# A nanobody against a PIN domain protein from Spirochaetota

The target is a PIN domain protein from Spirochaetota, and the sequence used may be just one domain of it.

Target sequence: MSFEIESKLLIQEQIKKGYFNLVWSFILDFENEENPYEDIKESVKNWKKISKEFVQPEDVIRIKANELRKKYGFGAKDSLHISCALYSQCDYLLTTDKKMIKKGLSLNHIKILNPIQFVAQMEEENDQ

The binder is a nanobody (VHH), numbered sequentially along its chain rather than by an antibody scheme.

Starting nanobody: QVQLQESGGGLVQAGGSLRLSCAASGNTSDIYDTGWYRQAPGKERELVASIFFGGRTNYADSVKGRFTISRDNAKNTVYLQMNSLKPEDTAVYYCAASRRYYGRNRYYNDDDIDYWGQGTQVTVSS

The site on the target includes a helical surface bearing Val60, Lys64, Glu67, Leu86, Tyr87 and Ser88. Loops supply Gln89, Cys90, Asp91, His109 and Ile110, and a strand supplies Glu53.

All structures here are predicted, and every verdict on binding is computed from them, not measured. Each mutant is built on and compared with the reference, the best design up to that point.

## F53Y

Binder Phe53, in CDR2, rests against target Val60, Lys64, Leu86 and Tyr87. The mutation is predicted to boost binding, and the mutant becomes the reference.

Tyr53 leaves Lys64 but keeps the other packing and hydrogen-bonds to the backbone of target Tyr87. The hydroxyl probably adds a polar anchor while the ring still covers the nonpolar surface. Binder Asp30 also gains a salt bridge with target Lys64.

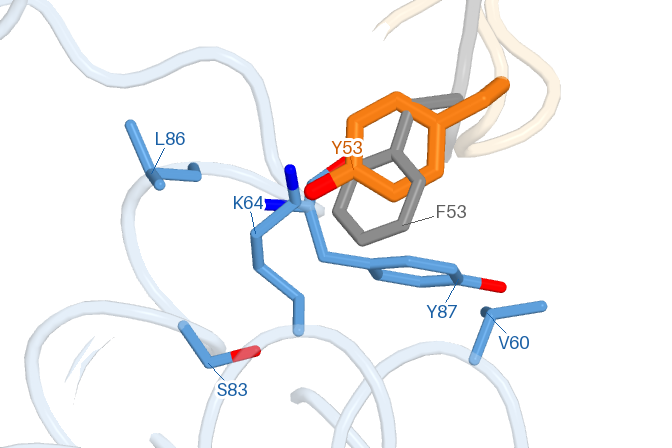
F53Y beside target Val60, Lys64, Leu86 and Tyr87, with the old side chain gray, the new one orange and target residues blue. The close-ups each come from a single predicted structure, whose polar contacts are dashed; a bond that most other predictions lack is treated as absent in the text.

## S29N + Y32D + R104E

In CDR1, the Ser29 backbone and Tyr32 hydrogen-bond to target Lys64. In CDR3, Arg104 forms a salt bridge with target Glu53 and hydrogen bonds with Ser88, Gln89 and Asp91. Computed binding goes down sharply, and the reference stands.

No reliable pose emerges. Glutamate at 104 would face acidic Glu53 and Asp91, a plausible source of repulsion, though the other mutations may share the blame.

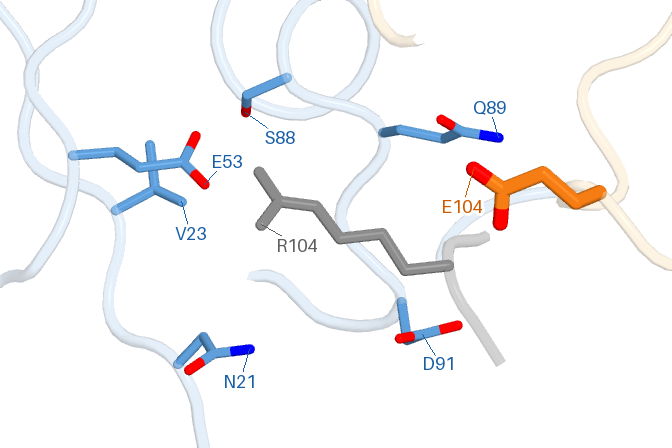
R104E, overlaid on the reference pose, near target Glu53, Ser88, Gln89 and Asp91.

## T28I + F52W + Y107P

Binder Phe52, in CDR2, lies against target Leu86, Tyr87 and Gln89, while Thr28 and Tyr107 make no lasting contact. The predicted effect is positive, and all three mutations are carried forward.

Trp52 stays against Gln89 and hydrogen-bonds to the backbone of Leu86 and Tyr87. Its indole NH, a donor that phenylalanine lacks, may suit these helix-end carbonyls. Ile28 and Pro107 stay clear of the target, but this mutant cannot separate the contributions.

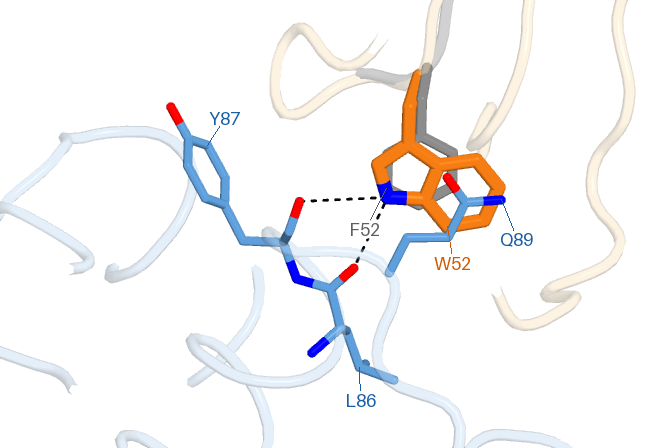
F52W with target Leu86, Tyr87 and Gln89.

## G54K + G103A

Binder Gly54 grazes target Tyr87, and Gly103 brushes Gln89, Cys90 and Asp91. The pair is predicted to diminish binding greatly and is dropped.

The model cannot place this mutant with confidence. Glycine fits tight spaces and allows unusual backbone angles, so a side chain at either position may crowd the target or distort a loop.

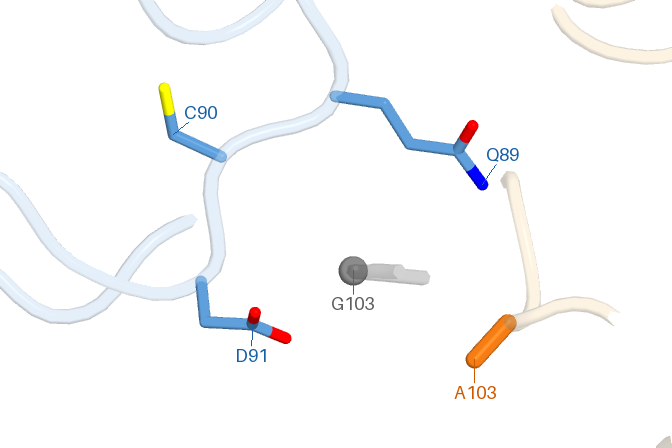
G103A, superposed on the reference pose, beside target Gln89, Cys90 and Asp91.

## R100Q

Binder Arg100, in CDR3, has no persistent partner on the target. With glutamine there, computed binding goes down steeply, so arginine stays.

Gln100 only skims target His109. Elsewhere contacts shift, and binder Tyr32 loses a hydrogen bond to His109. These changes do not readily explain so large a drop; Arg100 may support the loop's shape or the overall charge balance.

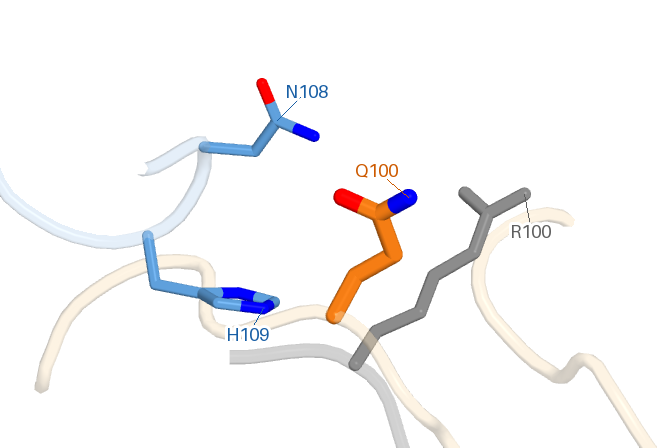
R100Q near target Asn108 and His109.

## D30E + D33N

Binder Asp30, in CDR1, pairs with target Lys64 but also sits near the like charge of Glu67. Asp33 has no stable contact. Together the mutations are predicted to boost binding, giving a new reference.

Neither Glu30 nor Asn33 holds a steady contact, but binder Ser29 now hydrogen-bonds to Glu67 and, through its backbone, to Lys64. Relief of repulsion and a resettled CDR1 may outweigh the lost salt bridge, although neither mutation is tested alone.

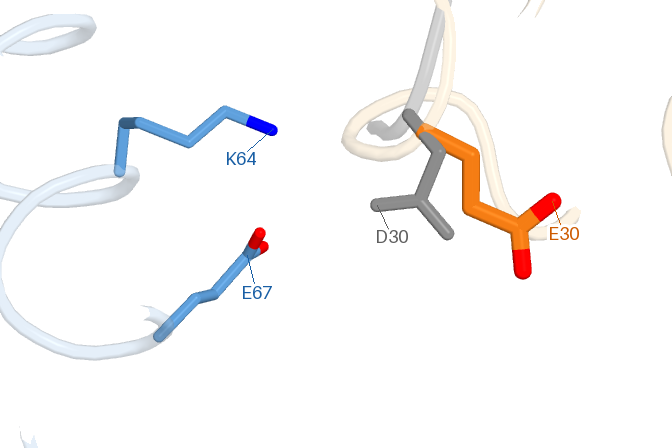
D30E with target Lys64 and Glu67.

## D110E

Binder Asp110, in CDR3, does not engage the target. The predicted effect is neutral, and the reference is retained.

Glu110 is equally detached. Keeping the charge at a position away from the interface presumably changes little.

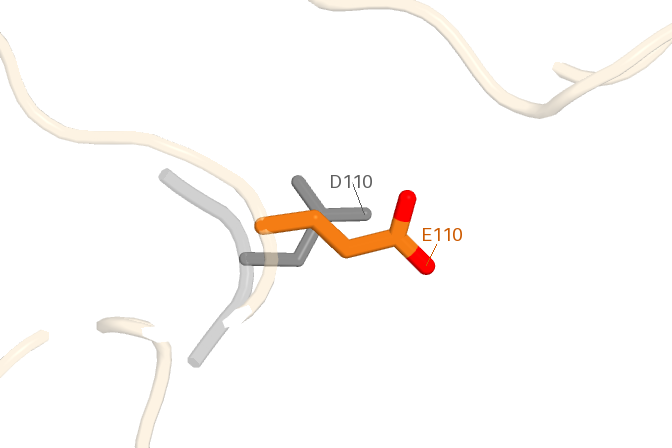
D110E, with no target residue close enough to be drawn.

## Y53K

Binder Tyr53 packs against target Leu86 and Tyr87 and hydrogen-bonds to the Tyr87 backbone. The predicted effect is strongly negative, so tyrosine remains.

The mutant has no dependable pose. Lysine lacks the flat ring that both phenylalanine and tyrosine offer this patch, and it would bring positive charge near target Lys64.

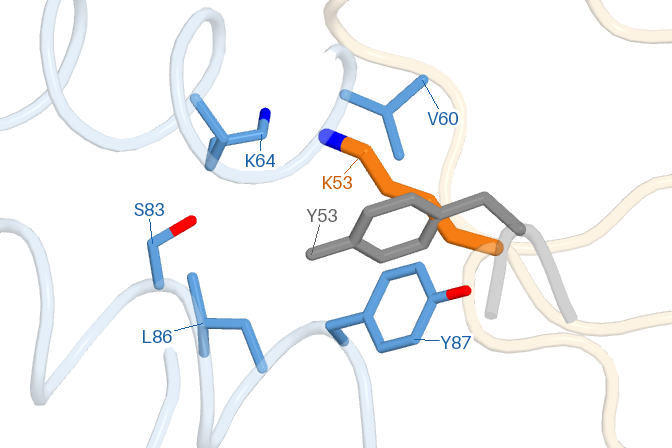
Y53K, placed on the reference pose, among target Val60, Lys64, Leu86 and Tyr87.

## W52D + R56M

Binder Trp52 contacts target Gln89 and the backbone of Leu86 and Tyr87, while Arg56 lightly touches Glu53, Ser88 and Gln89. Computed binding goes down heavily, and neither mutation is kept.

The docking becomes uncertain. Aspartate would replace a large ring and its donor with a negative charge facing carbonyl oxygens. Methionine may also forfeit an attraction to target Glu53.

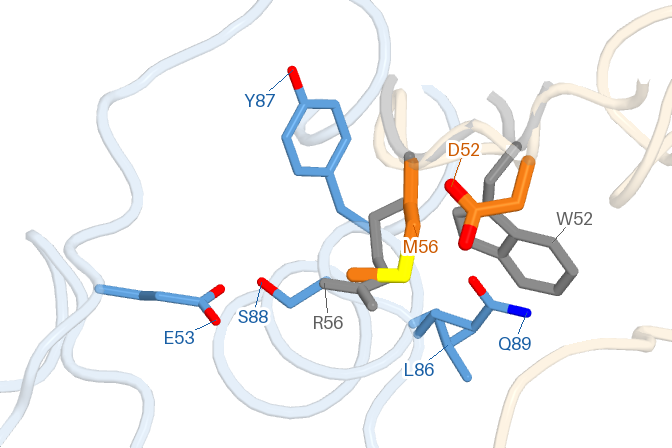
W52D + R56M, overlaid on the reference pose, with target Glu53, Leu86, Tyr87, Ser88 and Gln89.

## S29H + Y101V

Binder Ser29 hydrogen-bonds to target Lys64 and Glu67. Tyr101, in CDR3, nestles among target Leu86, Gln89, His109 and Ile110 and hydrogen-bonds to the Cys90 backbone. This mutant is predicted to diminish binding markedly and is set aside.

His29 keeps the backbone bond to Lys64 but loses Glu67, and Val101 reaches only His109. Valine seems too short to fill the tyrosine's niche, though both losses may count.

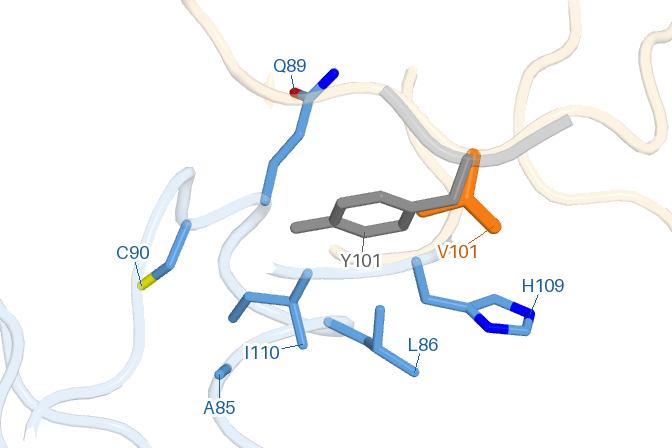
Y101V among target Leu86, Gln89, Cys90, His109 and Ile110.

## S29A + R56E + Y101S

These mutations replace binder Ser29 at target Lys64 and Glu67, Arg56 near target Glu53, and Tyr101 between target Leu86 and Ile110. The predicted effect is severely negative, leaving the reference in place.

No convincing pose is found. Alanine removes a hydroxyl, glutamate brings like charge toward Glu53, and serine would leave the aromatic niche mostly empty. Any of these could contribute.

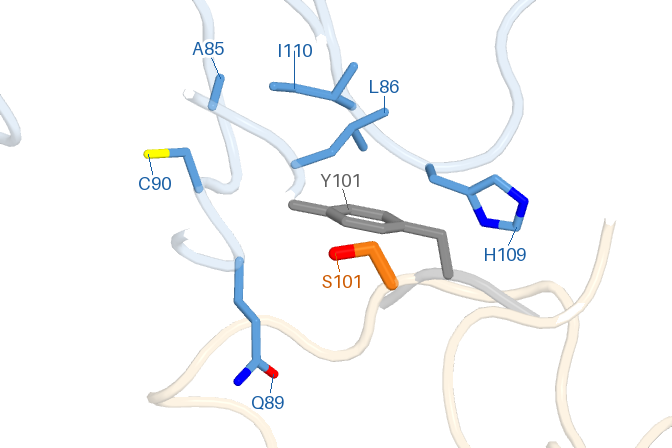
Y101S with target Leu86, Gln89, Cys90, His109 and Ile110.

## Y32W

Binder Tyr32 now lies against target Lys64 and His109, hydrogen-bonding to the latter. Tryptophan is predicted to diminish binding and is not adopted.

Trp32 packs against Lys64 and Leu86 but gives up His109, and binder Ser29 loses its bond to Glu67. The bulkier ring probably shifts CDR1 and cannot reproduce the reach of the tyrosine hydroxyl.

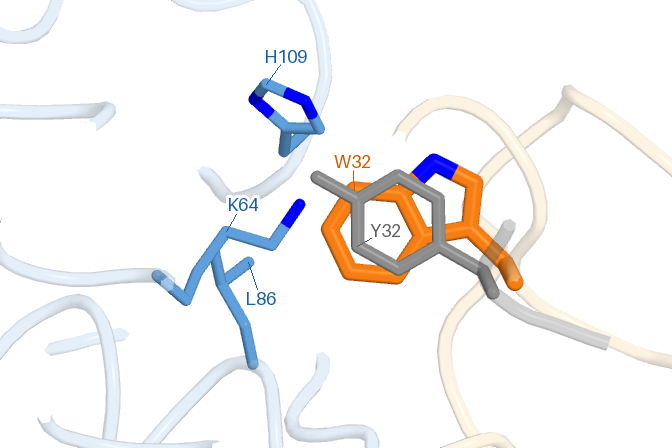
Y32W beside target Lys64, Leu86 and His109.

## G103R + R104L

Binder Gly103 skirts target residues 89 to 91, and Arg104 ties target Glu53 to the Ser88–Asp91 segment. Computed binding goes down by a wide margin, and the reference holds.

The pose is again unresolved. Leucine cannot form the salt bridge, and an arginine one position earlier evidently does not compensate, perhaps because there is little room at 103.

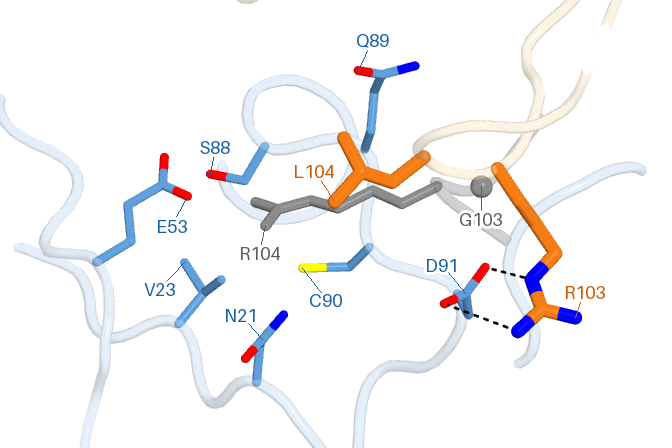
G103R + R104L near target Glu53, Ser88, Gln89, Cys90 and Asp91.

## W52F

This mutation restores the starting residue where binder Trp52 meets target Leu86, Tyr87 and Gln89. Its predicted effect is negative, so tryptophan is kept.

Phe52 packs against the same residues but makes no hydrogen bonds to their backbone. This single change isolates a benefit of tryptophan, most likely from its NH donor, and suggests that F52W contributed to the earlier gain.

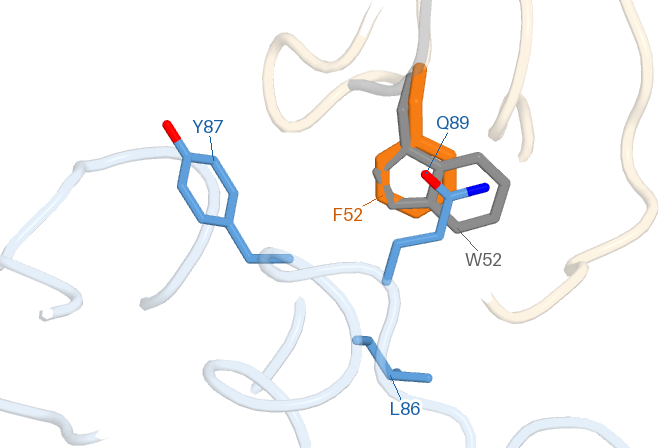
W52F against target Leu86, Tyr87 and Gln89.

## Y101A + R104H + N105D

In CDR3, Tyr101 fills its niche beside target Leu86 and Ile110, Arg104 pairs with target Glu53, and Asn105 hydrogen-bonds to target Asp91. The combination is predicted to diminish binding drastically and is discarded.

Ala101 touches only His109. His104 retains Gln89 but loses the salt bridge, and Asp105 disengages, plausibly repelled by Asp91. With so much removed at once, no single cause can be assigned.

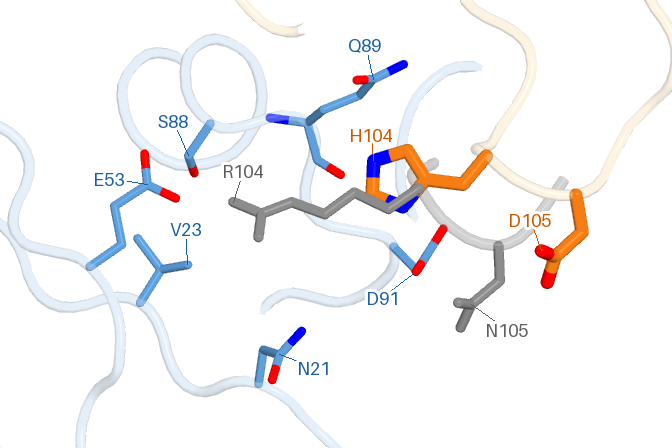
R104H + N105D near target Glu53, Ser88, Gln89 and Asp91.

## The resulting design

The best design carries T28I + D30E + D33N + F52W + F53Y + Y107P. Its computed binding is far above that of the starting nanobody, and its interface is modelled with confidence.

Final nanobody: QVQLQESGGGLVQAGGSLRLSCAASGNISEIYNTGWYRQAPGKERELVASIWYGGRTNYADSVKGRFTISRDNAKNTVYLQMNSLKPEDTAVYYCAASRRYYGRNRPYNDDDIDYWGQGTQVTVSS

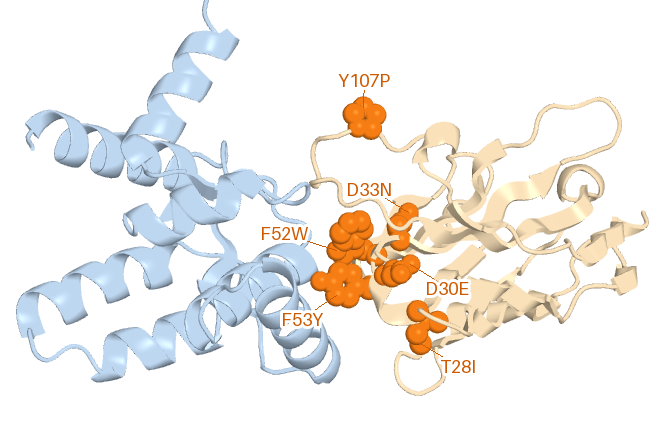
The final complex, with the target pale blue, the binder pale orange and side chains that differ from the start as orange spheres.

## What this target wants from a binder

The predictions favor aromatic side chains that also donate hydrogen bonds to the target backbone between Leu86 and Cys90. Single mutations support tryptophan at binder position 52 and tyrosine at 53. Tyr101 fits the same pattern, although it is only ever changed alongside other residues.

Around this core, the models favor Tyr32 reaching target His109, Ser29 meeting target Lys64 and Glu67, Arg104 paired with target Glu53, and neutral Asn105 on target Asp91. Binder Arg100 is worth keeping despite its lack of steady contact, whereas position 110 accepts either acidic residue.

The predictions argue against lysine at 53 and tryptophan at 32. On the less direct evidence of combined mutations, they also discourage small residues at 101, side chains in place of Gly54 or Gly103, and acidic groups facing target Glu53, Asp91 or the backbone carbonyls.